The target is an acetyltransferase (GNAT) family protein from Albimonas, and the binder is a minibinder of 65 residues.

Target sequence: MTRAPLSDPGAGSAAEPRPTGRVEIAEATSPEDLAAIRALCRAFRTWLMVRYVDHPDIIEAYYAEDRWEALLDDLPRLHAAPEGAILLARLDGRPAGCAMFAPLPEPDACEMKRMYVDGFARGTGVAAGLVEALCALAKARGRTVMRLDTGRIQVEAQALYARRGFVVRGPYYEAPPSLADFLVFMERPL
Starting binder sequence: MSRRRRRLTPREREILAIIRFHDFVAYIEIARGLSDGDDIVRSLARDYGFSLEEVRAVRRKVRGR

Computed backbone of the complex, before any changes:
């Protein structure tokens, strides 16, 4: 396709703008930030329901709507500083993604949870920025390792984490066999 | 601490995974031996059909012995 010019080739038609907006990442603290976090987590659940359509037992056990909403209302307690954090990414002022960390039984370790970037912001560096900001904050809070689990079919997330210095490891908690076979565990020194 | 000499059964691992996912603060307290359970654990037991006796058995196994 030559873009055969059916119109004036020298006209002031601008090239389609690329998404090159400013990414800002900060802890979510205001009611507006927390509302944005809940909205992103609802979008995350919707995305998961599509991705795991063949695994309704996973959705029923972990992502049932009433339980998910209760968890979302409780995020400030669950991720309270200094043992946890909730990060919100904005792209040109618009909520674009989130990531959180939580304590683990080992005091030097923490776990990345609910890493999600909304569709309009994919390919813009938001995901990598969230991973780096979360790891830097956890390190500033005295943690020496960040851990995560992710679905075995989540190959794009695994590739992102590998590029950001995470390596595959064995399980760090006793998951049931049906879940353990489904998961990949990774960690990164901080 | 070693990998624990007392193994969780598949059922017990399911119970722990549910608690861990929905309230990891409660999970951490159980793992550290600081709590027997709270209202969220009782609510999960009702919703997922496990008994409080099953939760106590899991707690004894994960207390880090």
């Amino acid at each position: 396709m030559t873009r055969a010019p059916l119109s004036d080739p020298g006209a002031g038609s601008a090239a389609e703008p690329r998404p090159t907006g400013r990414v800002e990442i900060a802890e979510a603290t205001s009611p507006e930030d927390l509302a944005a976090i809940r909205a992103l987590c609802r979008a995350f659940r919707t995305w998961l329901m599509v991705r795991y359509v063949d695994h309704p037992d996973i959705i029923e056990a972990y992502y049932a709507e009433d339980r998910w909403e209760a968890l979302l209302d409780d995020l400030p307690r669950l991720h309270a500083a200094p043992e946890g954090a909730i990060l919100l990414a904005r792209l040109d002022g618009r909520p674009a993604g989130c990531a959180m960390f939580a304590p683990l039984p080992e005091p030097d370790a923490c776990e990345m949870k609910r890493m999600y970037v909304d569709g309009f912001a994919r390919g813009t560096g938001v995901a990598a920025g969230l991973v780096e900001a979360l790891c830097a904050l956890a390190k500033a809070r005295g943690r020496t390792v960040m851990r995560l689990d992710t679905g075995r079919i989540q190959v794009e997330a695994q590739a992102l984490y590998a590029r950001r210095g995470f390596v595959v490891r064995g399980p760090y908690y006793e998951a049931p066999p049906s879940l353990a076979d489904f998961l990949v565990f990774m960690e990164r020194p901080l | 601490m070693s990998r624990r000499r007392r193994r969780l059964t598949p059922r017990e691992r399911e119970i722990l995974a549910i608690i861990r996912f929905h309230d990891f603060v409660a999970y951490i307290e159980i793992a550290r031996g600081l709590s027997d359970g709270d209202d969220i654990v009782r609510s999960l037991a009702r919703d997922y059909g496990f008994s409080l006796e099953e939760v106590r058995a899991v707690r004894r196994k994960v207390r880090g012995r």

Every structure and every binding outcome below is computed, not measured, so experiments could tell a different story.

The first candidate carries valine in place of Ile28. This residue sits in the binder's second helix, where the isoleucine rests against the target's Pro103, Leu104 and Pro105. The edit is predicted to strengthen binding to the target, so Val28 joins the running best. Valine keeps all three contacts, and the binder's Arg32 now also lies against the target's Pro105. A plausible reading is that this greasy stretch accepts a slightly smaller hydrophobic side chain without losing its hold.

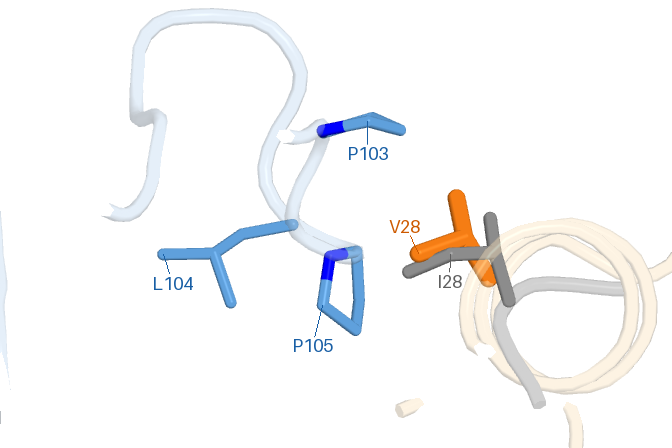
Valine in place of the binder's Ile28, with the old side chain in gray, the new one in orange and the target's Pro103, Leu104 and Pro105 in blue. In every panel, a dashed line is a polar contact in that particular model; some don't hold up in repeat predictions, and the text doesn't count them.

Next comes glutamine in place of Phe21. The phenylalanine, in the binder's first helix, nestles among the target's Tyr62, Tyr63 and Trp68. The binder bearing glutamine is predicted to stick to the target far worse than the running best, which stays as it is. The model no longer settles on a trustworthy placement, so there are no new contacts to interpret. The likely cost is the loss of a large aromatic side chain from an aromatic patch, at least in this version of the binder.

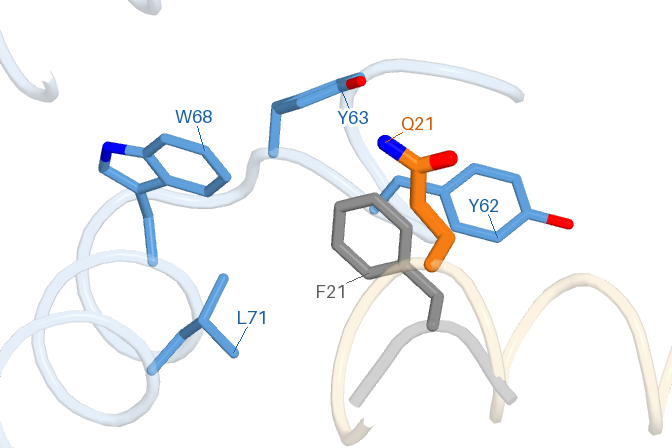
Glutamine in place of the binder's Phe21, laid onto the earlier design's pose, with the target's Tyr62, Tyr63, Trp68 and Leu71.

The next candidate combines three edits: asparagine in place of Arg7, tyrosine in place of His22, and glutamine in place of Phe24. Arg7, in the loop before the first helix, has no lasting contact with the target. His22, late in the first helix, lies against the target's Tyr62 and Arg67 and hydrogen-bonds to the backbone of Ala61. Phe24, at the start of the second helix, reaches the target's Leu78, His79, Ala102, Pro103 and Lys113. The triple substitution is predicted to reduce affinity for the target, and none of it is kept. The binder adopts a different pose in which Tyr22 has no settled partner and Gln24 only grazes the target's Leu71 and Leu78. Losing the broad aromatic contact at position 24 probably matters, but the three edits cannot be separated.

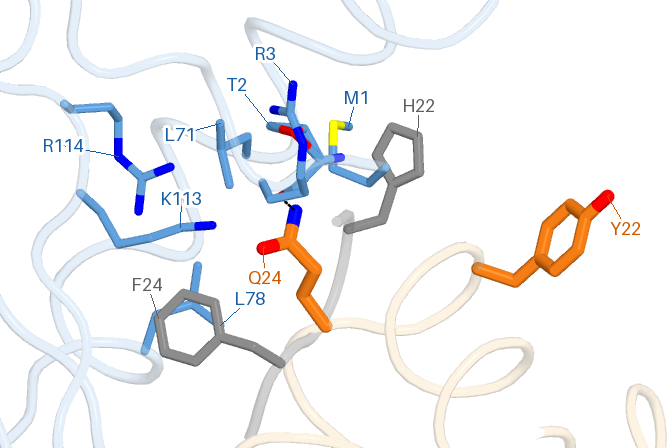
Glutamine in place of the binder's Phe24 and tyrosine in place of His22, with the target's Met1, Thr2, Arg3, Leu71, Leu78, Lys113 and Arg114.

Methionine in place of Glu14 is a single edit in the first helix, where the glutamate lies against the target's Pro176. Carrying it, the binder is predicted to be, in relation to the running best, badly impaired in binding, and Glu14 stays. The pose shifts, Met14 finds no lasting partner, and the binder's Leu8, Pro10 and Arg13 lose contacts with the target's Glu174, Pro177 and Pro176 respectively. The contacts show what is lost, but not why methionine sets off the shift.

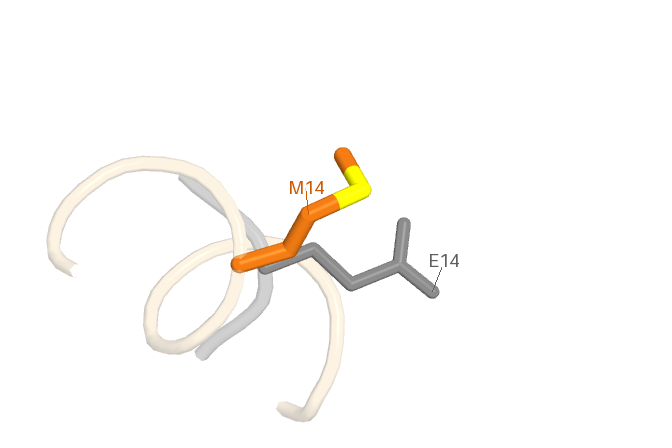
Methionine in place of the binder's Glu14, with the old binder laid onto the new pose; no target residue is close enough to be drawn.

In the following candidate, lysine takes the place of Arg32 in the second helix. The arginine pairs with the target's Glu83, hydrogen-bonds to the backbone of Leu104 and Pro105, and rests on Pro105. Carrying lysine, the binder is predicted to underperform the running best in binding the target, so the arginine remains. Lys32 still rests on Pro105, but the salt bridge and the backbone hydrogen bonds are gone. Both side chains are positively charged, which suggests that charge alone does not replace arginine's richer hydrogen bonding here.

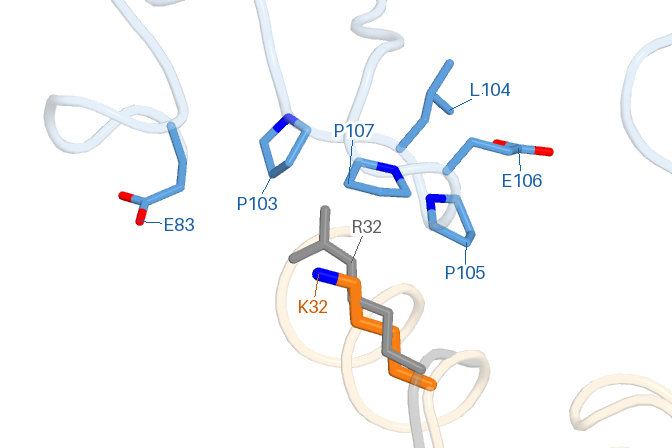
Lysine in place of the binder's Arg32, with the target's Glu83, Pro103, Leu104, Pro105, Glu106 and Pro107.

The next edit is aspartate in place of Pro10, near the beginning of the first helix, where the proline touches the target's Pro177. After this edit, the predicted affinity for the target is higher, and Asp10 is carried forward alongside Val28. Asp10 keeps the contact with Pro177. Elsewhere, the binder's Asp47 loses its salt bridge with the target's Arg67, while Tyr48 gives up its contacts with Ala61 and gains a hydrogen bond from its own backbone to Arg67. These contacts do not explain the gain.

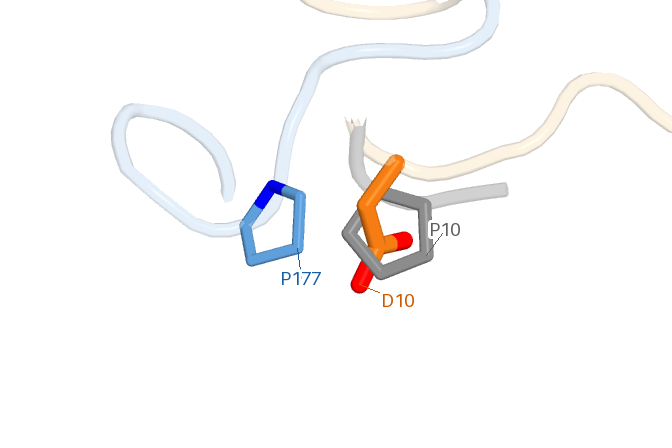
Aspartate in place of the binder's Pro10, with the target's Pro177.

Three edits arrive together in the next candidate: phenylalanine in place of Ala17, asparagine in place of His22, and histidine in place of Phe24. Ala17, midway along the first helix, makes small contacts with the target's Tyr62 and Pro176. His22 lies against Tyr62 and Arg67, and Phe24 covers Leu78, His79, Ala102, Pro103 and Lys113. Together the edits are predicted to strengthen binding to the target, and all three enter the running best. Phe17 keeps both of alanine's contacts and adds Tyr173 and Leu179. His24 keeps all of phenylalanine's and adds a hydrogen bond to the backbone of Leu78. Asn22 makes only slight contact with Arg67, Leu71 and Leu78, while the binder's Glu14 gains a hydrogen bond to Tyr62. The wider aromatic contact at 17 and the added polar contact at 24 are likely contributors, though neither is tested alone.

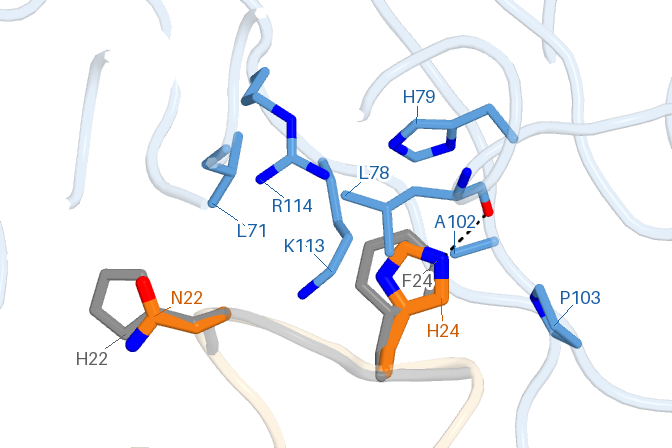
Histidine in place of the binder's Phe24 and asparagine in place of His22, with the target's Leu71, Leu78, His79, Ala102, Pro103, Lys113 and Arg114.

Glutamine in place of Phe21 returns, now on a binder that carries Phe17, Asn22 and His24. The phenylalanine still sits among the target's Tyr62, Tyr63 and Trp68. This time the binder bearing glutamine is predicted to stick to the target about as well as the running best, which is left unchanged. Gln21 keeps only Tyr62, but the binder's Phe17 reaches Ala61, and Asn22 and Tyr48 settle against Arg67. These neighboring contacts may make up for the lost aromatic side chain.

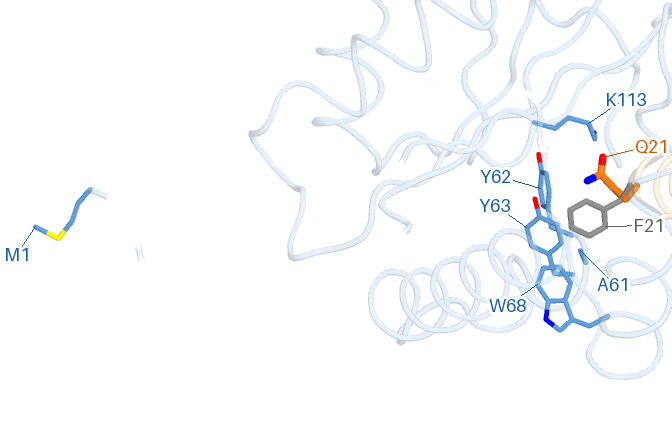
Glutamine in place of the binder's Phe21, with the target's Met1, Ala61, Tyr62, Tyr63, Trp68 and Lys113.

Phenylalanine in place of Tyr48 is an edit in the third helix. Tyr48 meets the target through its backbone, which hydrogen-bonds to Arg67. The substitution is predicted to reduce affinity for the target, and Tyr48 stays. Phe48 makes only marginal contact with Ala61, and the binder's Asp23 now lies near the like-charged Asp74 of the target. Losing the hold on Arg67 may be part of the cost.

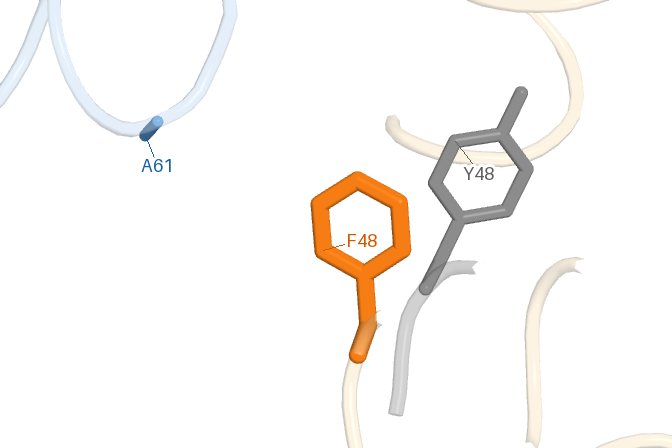
Phenylalanine in place of the binder's Tyr48, with the old binder laid onto the new pose and the target's Ala61.

The next candidate joins isoleucine in place of Arg13, histidine in place of Asp23, and methionine in place of Val28. Arg13, in the first helix, forms a salt bridge with the target's Glu174 and lies along Ala175 and Pro176. Asp23, in the loop between the first two helices, pairs with Arg77. Val28 covers Pro103, Leu104 and Pro105. With all three edits, the binder is predicted to be, in relation to the running best, impaired in binding, and none is adopted. Ile13 still touches Glu174 and Pro176 but cannot form a salt bridge, His23 has a hydrogen bond to Arg77 instead of one, and Met28 keeps valine's contacts. The lost charge pairing is a reasonable suspect, with the blame unassigned among the edits.

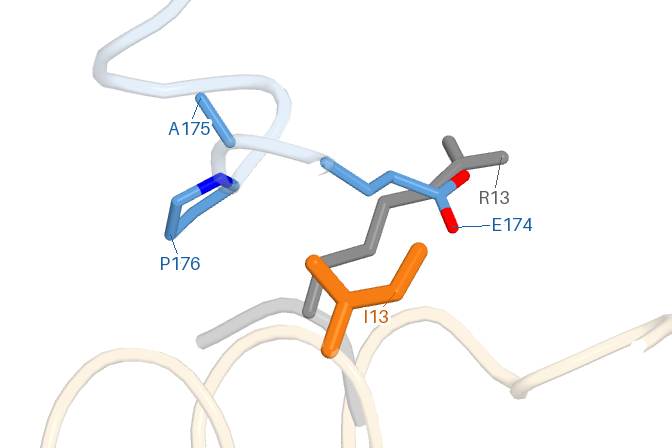
Isoleucine in place of the binder's Arg13, with the target's Glu174, Ala175 and Pro176.

Phenylalanine in place of Arg5 alters the loop ahead of the first helix, where the arginine has no lasting contact with the target. Carrying it, the binder is predicted to roughly match the running best in binding the target, and Arg5 is retained. Phe5 finds no settled partner either, which fits a position that lies away from the interface.

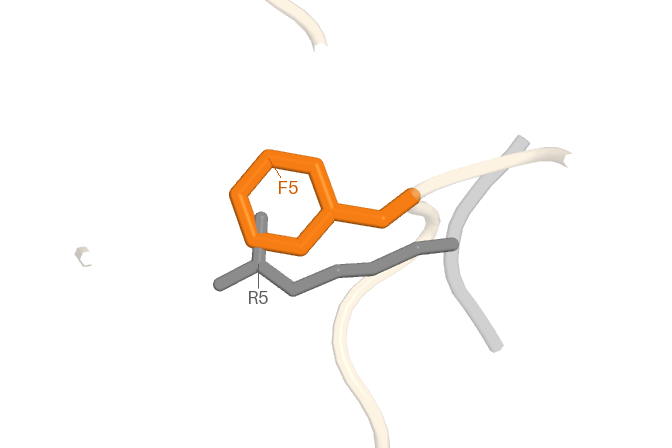
Phenylalanine in place of the binder's Arg5; no target residue is close enough to be drawn.

Another candidate combines glutamine in place of Phe21, valine in place of Ala31, and phenylalanine in place of Tyr48. Phe21 has its aromatic trio of Tyr62, Tyr63 and Trp68, Ala31 in the second helix touches the target's Pro105, and the backbone of Tyr48 hydrogen-bonds to Arg67. After these edits, the predicted affinity for the target is about the same, and the running best stands. Gln21 keeps Tyr62, Val31 keeps Pro105, and Phe48 lies against Arg67. The binder's Phe17 also reaches Ala61, and Asn22 reaches Arg67, which may offset contacts lost by Arg13, Glu14 and Arg32.

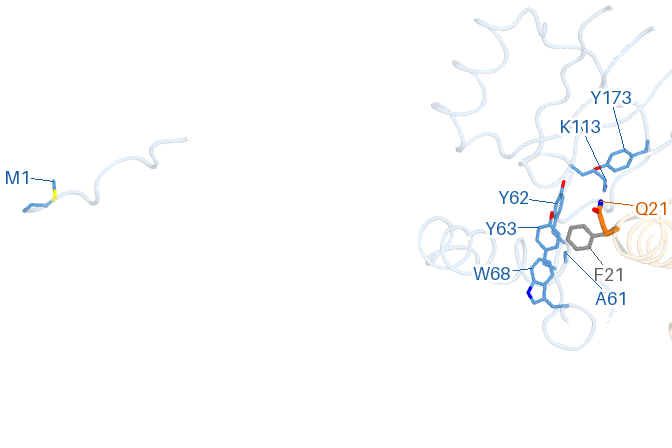
Glutamine in place of the binder's Phe21, with the target's Met1, Ala61, Tyr62, Tyr63, Trp68, Lys113 and Tyr173.

Methionine in place of Asn22 changes a residue near the end of the first helix that makes only light contact with the target's Arg67, Leu71 and Leu78. The edit is predicted to leave binding to the target about unchanged, and Asn22 remains. Met22 makes fuller contact with Arg67 and Leu71 but no longer meets Leu78. The extra hydrophobic contact apparently adds little.

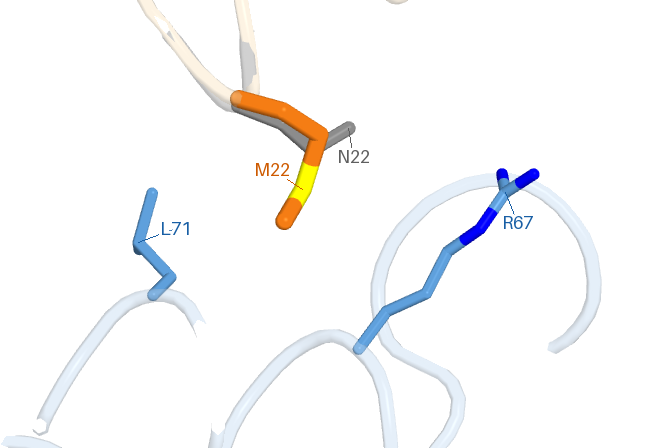
Methionine in place of the binder's Asn22, with the target's Arg67 and Leu71.

The next candidate has tyrosine in place of Asn22, alanine in place of Asp23, and arginine in place of His24. Asn22 contributes its light contacts, Asp23 its salt bridge with the target's Arg77, and His24 its hydrogen bond to the backbone of Leu78 and its broad contact from Leu78 to Lys113. The binder bearing all three is predicted to stick to the target worse than the running best, so none is carried on. Tyr22 gains Tyr62 and Arg67, but Ala23 cannot pair with Arg77. Arg24 forms a salt bridge with Glu111 and holds Ala102 and Pro103, yet it loses Leu78 and His79 and lies near the like-charged Lys113. These losses plausibly outweigh the gains, though the edits are not separated.

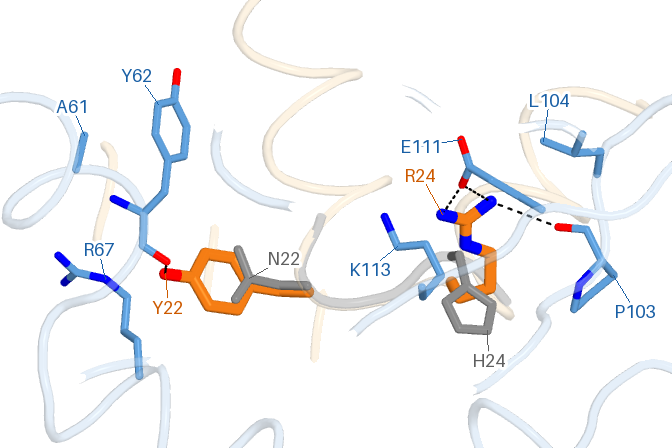
Arginine in place of the binder's His24 and tyrosine in place of Asn22, with the target's Ala61, Tyr62, Arg67, Pro103, Leu104, Glu111 and Lys113.

Arginine in place of Tyr27 is an edit in the second helix, where the tyrosine lies against the target's Pro105. The substitution is predicted to reduce affinity for the target by a wide margin, and Tyr27 stays. Arg27 forms a salt bridge with Glu111 but sits near Lys113. The pose shifts, and the binder's Glu14, Phe21 and Arg32 each lose a contact. One new charge pair evidently does not repay the lost aromatic contact with proline.

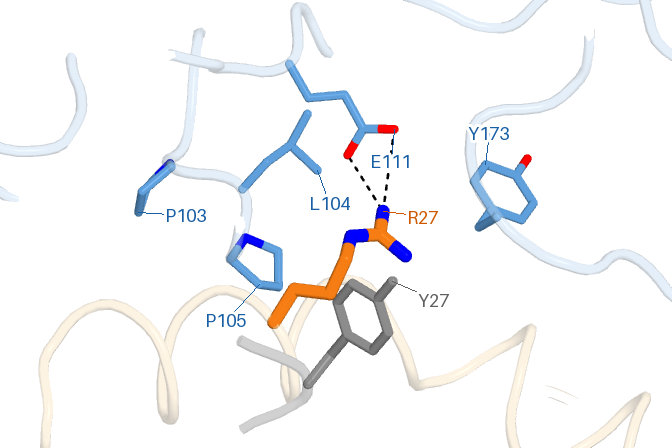
Arginine in place of the binder's Tyr27, with the target's Pro103, Leu104, Pro105, Glu111 and Tyr173.

The overall best is therefore the binder with Asp10, Phe17, Asn22, His24 and Val28, predicted to bind far better than the starting design.

Final binder sequence: MSRRRRRLTDREREILFIIRFNDHVAYVEIARGLSDGDDIVRSLARDYGFSLEEVRAVRRKVRGR

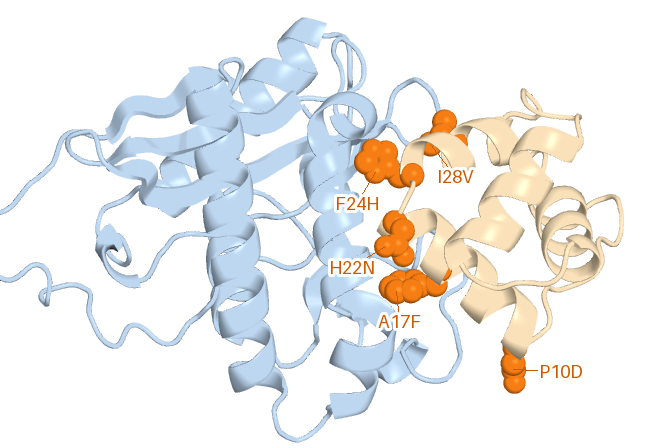
The whole final complex, with the target in pale blue, the binder in pale orange and the side chains that differ from the start as orange spheres.

For this target, the predictions favor a binder whose first two helices carry most of the interface. Against the target's Pro103 to Pro105, they favor a compact hydrophobic residue at 28, an aromatic one at 27, and arginine rather than lysine at 32. At 24, histidine appears in the best design, while glutamine and arginine appear only in weaker combinations, so an aromatic ring that can also hydrogen-bond looks promising but is not proven alone.

On the first helix, a large aromatic residue at 17 looks useful beside Tyr62, Tyr173 and Leu179, though it arrived with two other edits. Phenylalanine at 21 is the cautious choice: glutamine is very costly in the early binder and tolerated in the later one. Glutamate at 14 is worth keeping, and aspartate at 10 is favored for reasons the contacts leave open. Arginine at 13 and aspartate at 23 pair with the target's Glu174 and Arg77, and the combinations that remove these pairs do worse. Position 22 has room for change, since asparagine and methionine perform alike. Tyrosine at 48 is the safer option, although phenylalanine is tolerated in one combination.

What the predictions advise against is trading aromatic contact with Pro105 for charge, placing a positive side chain near Lys113 without a clear gain, and spending edits on position 5, which does not meet the target.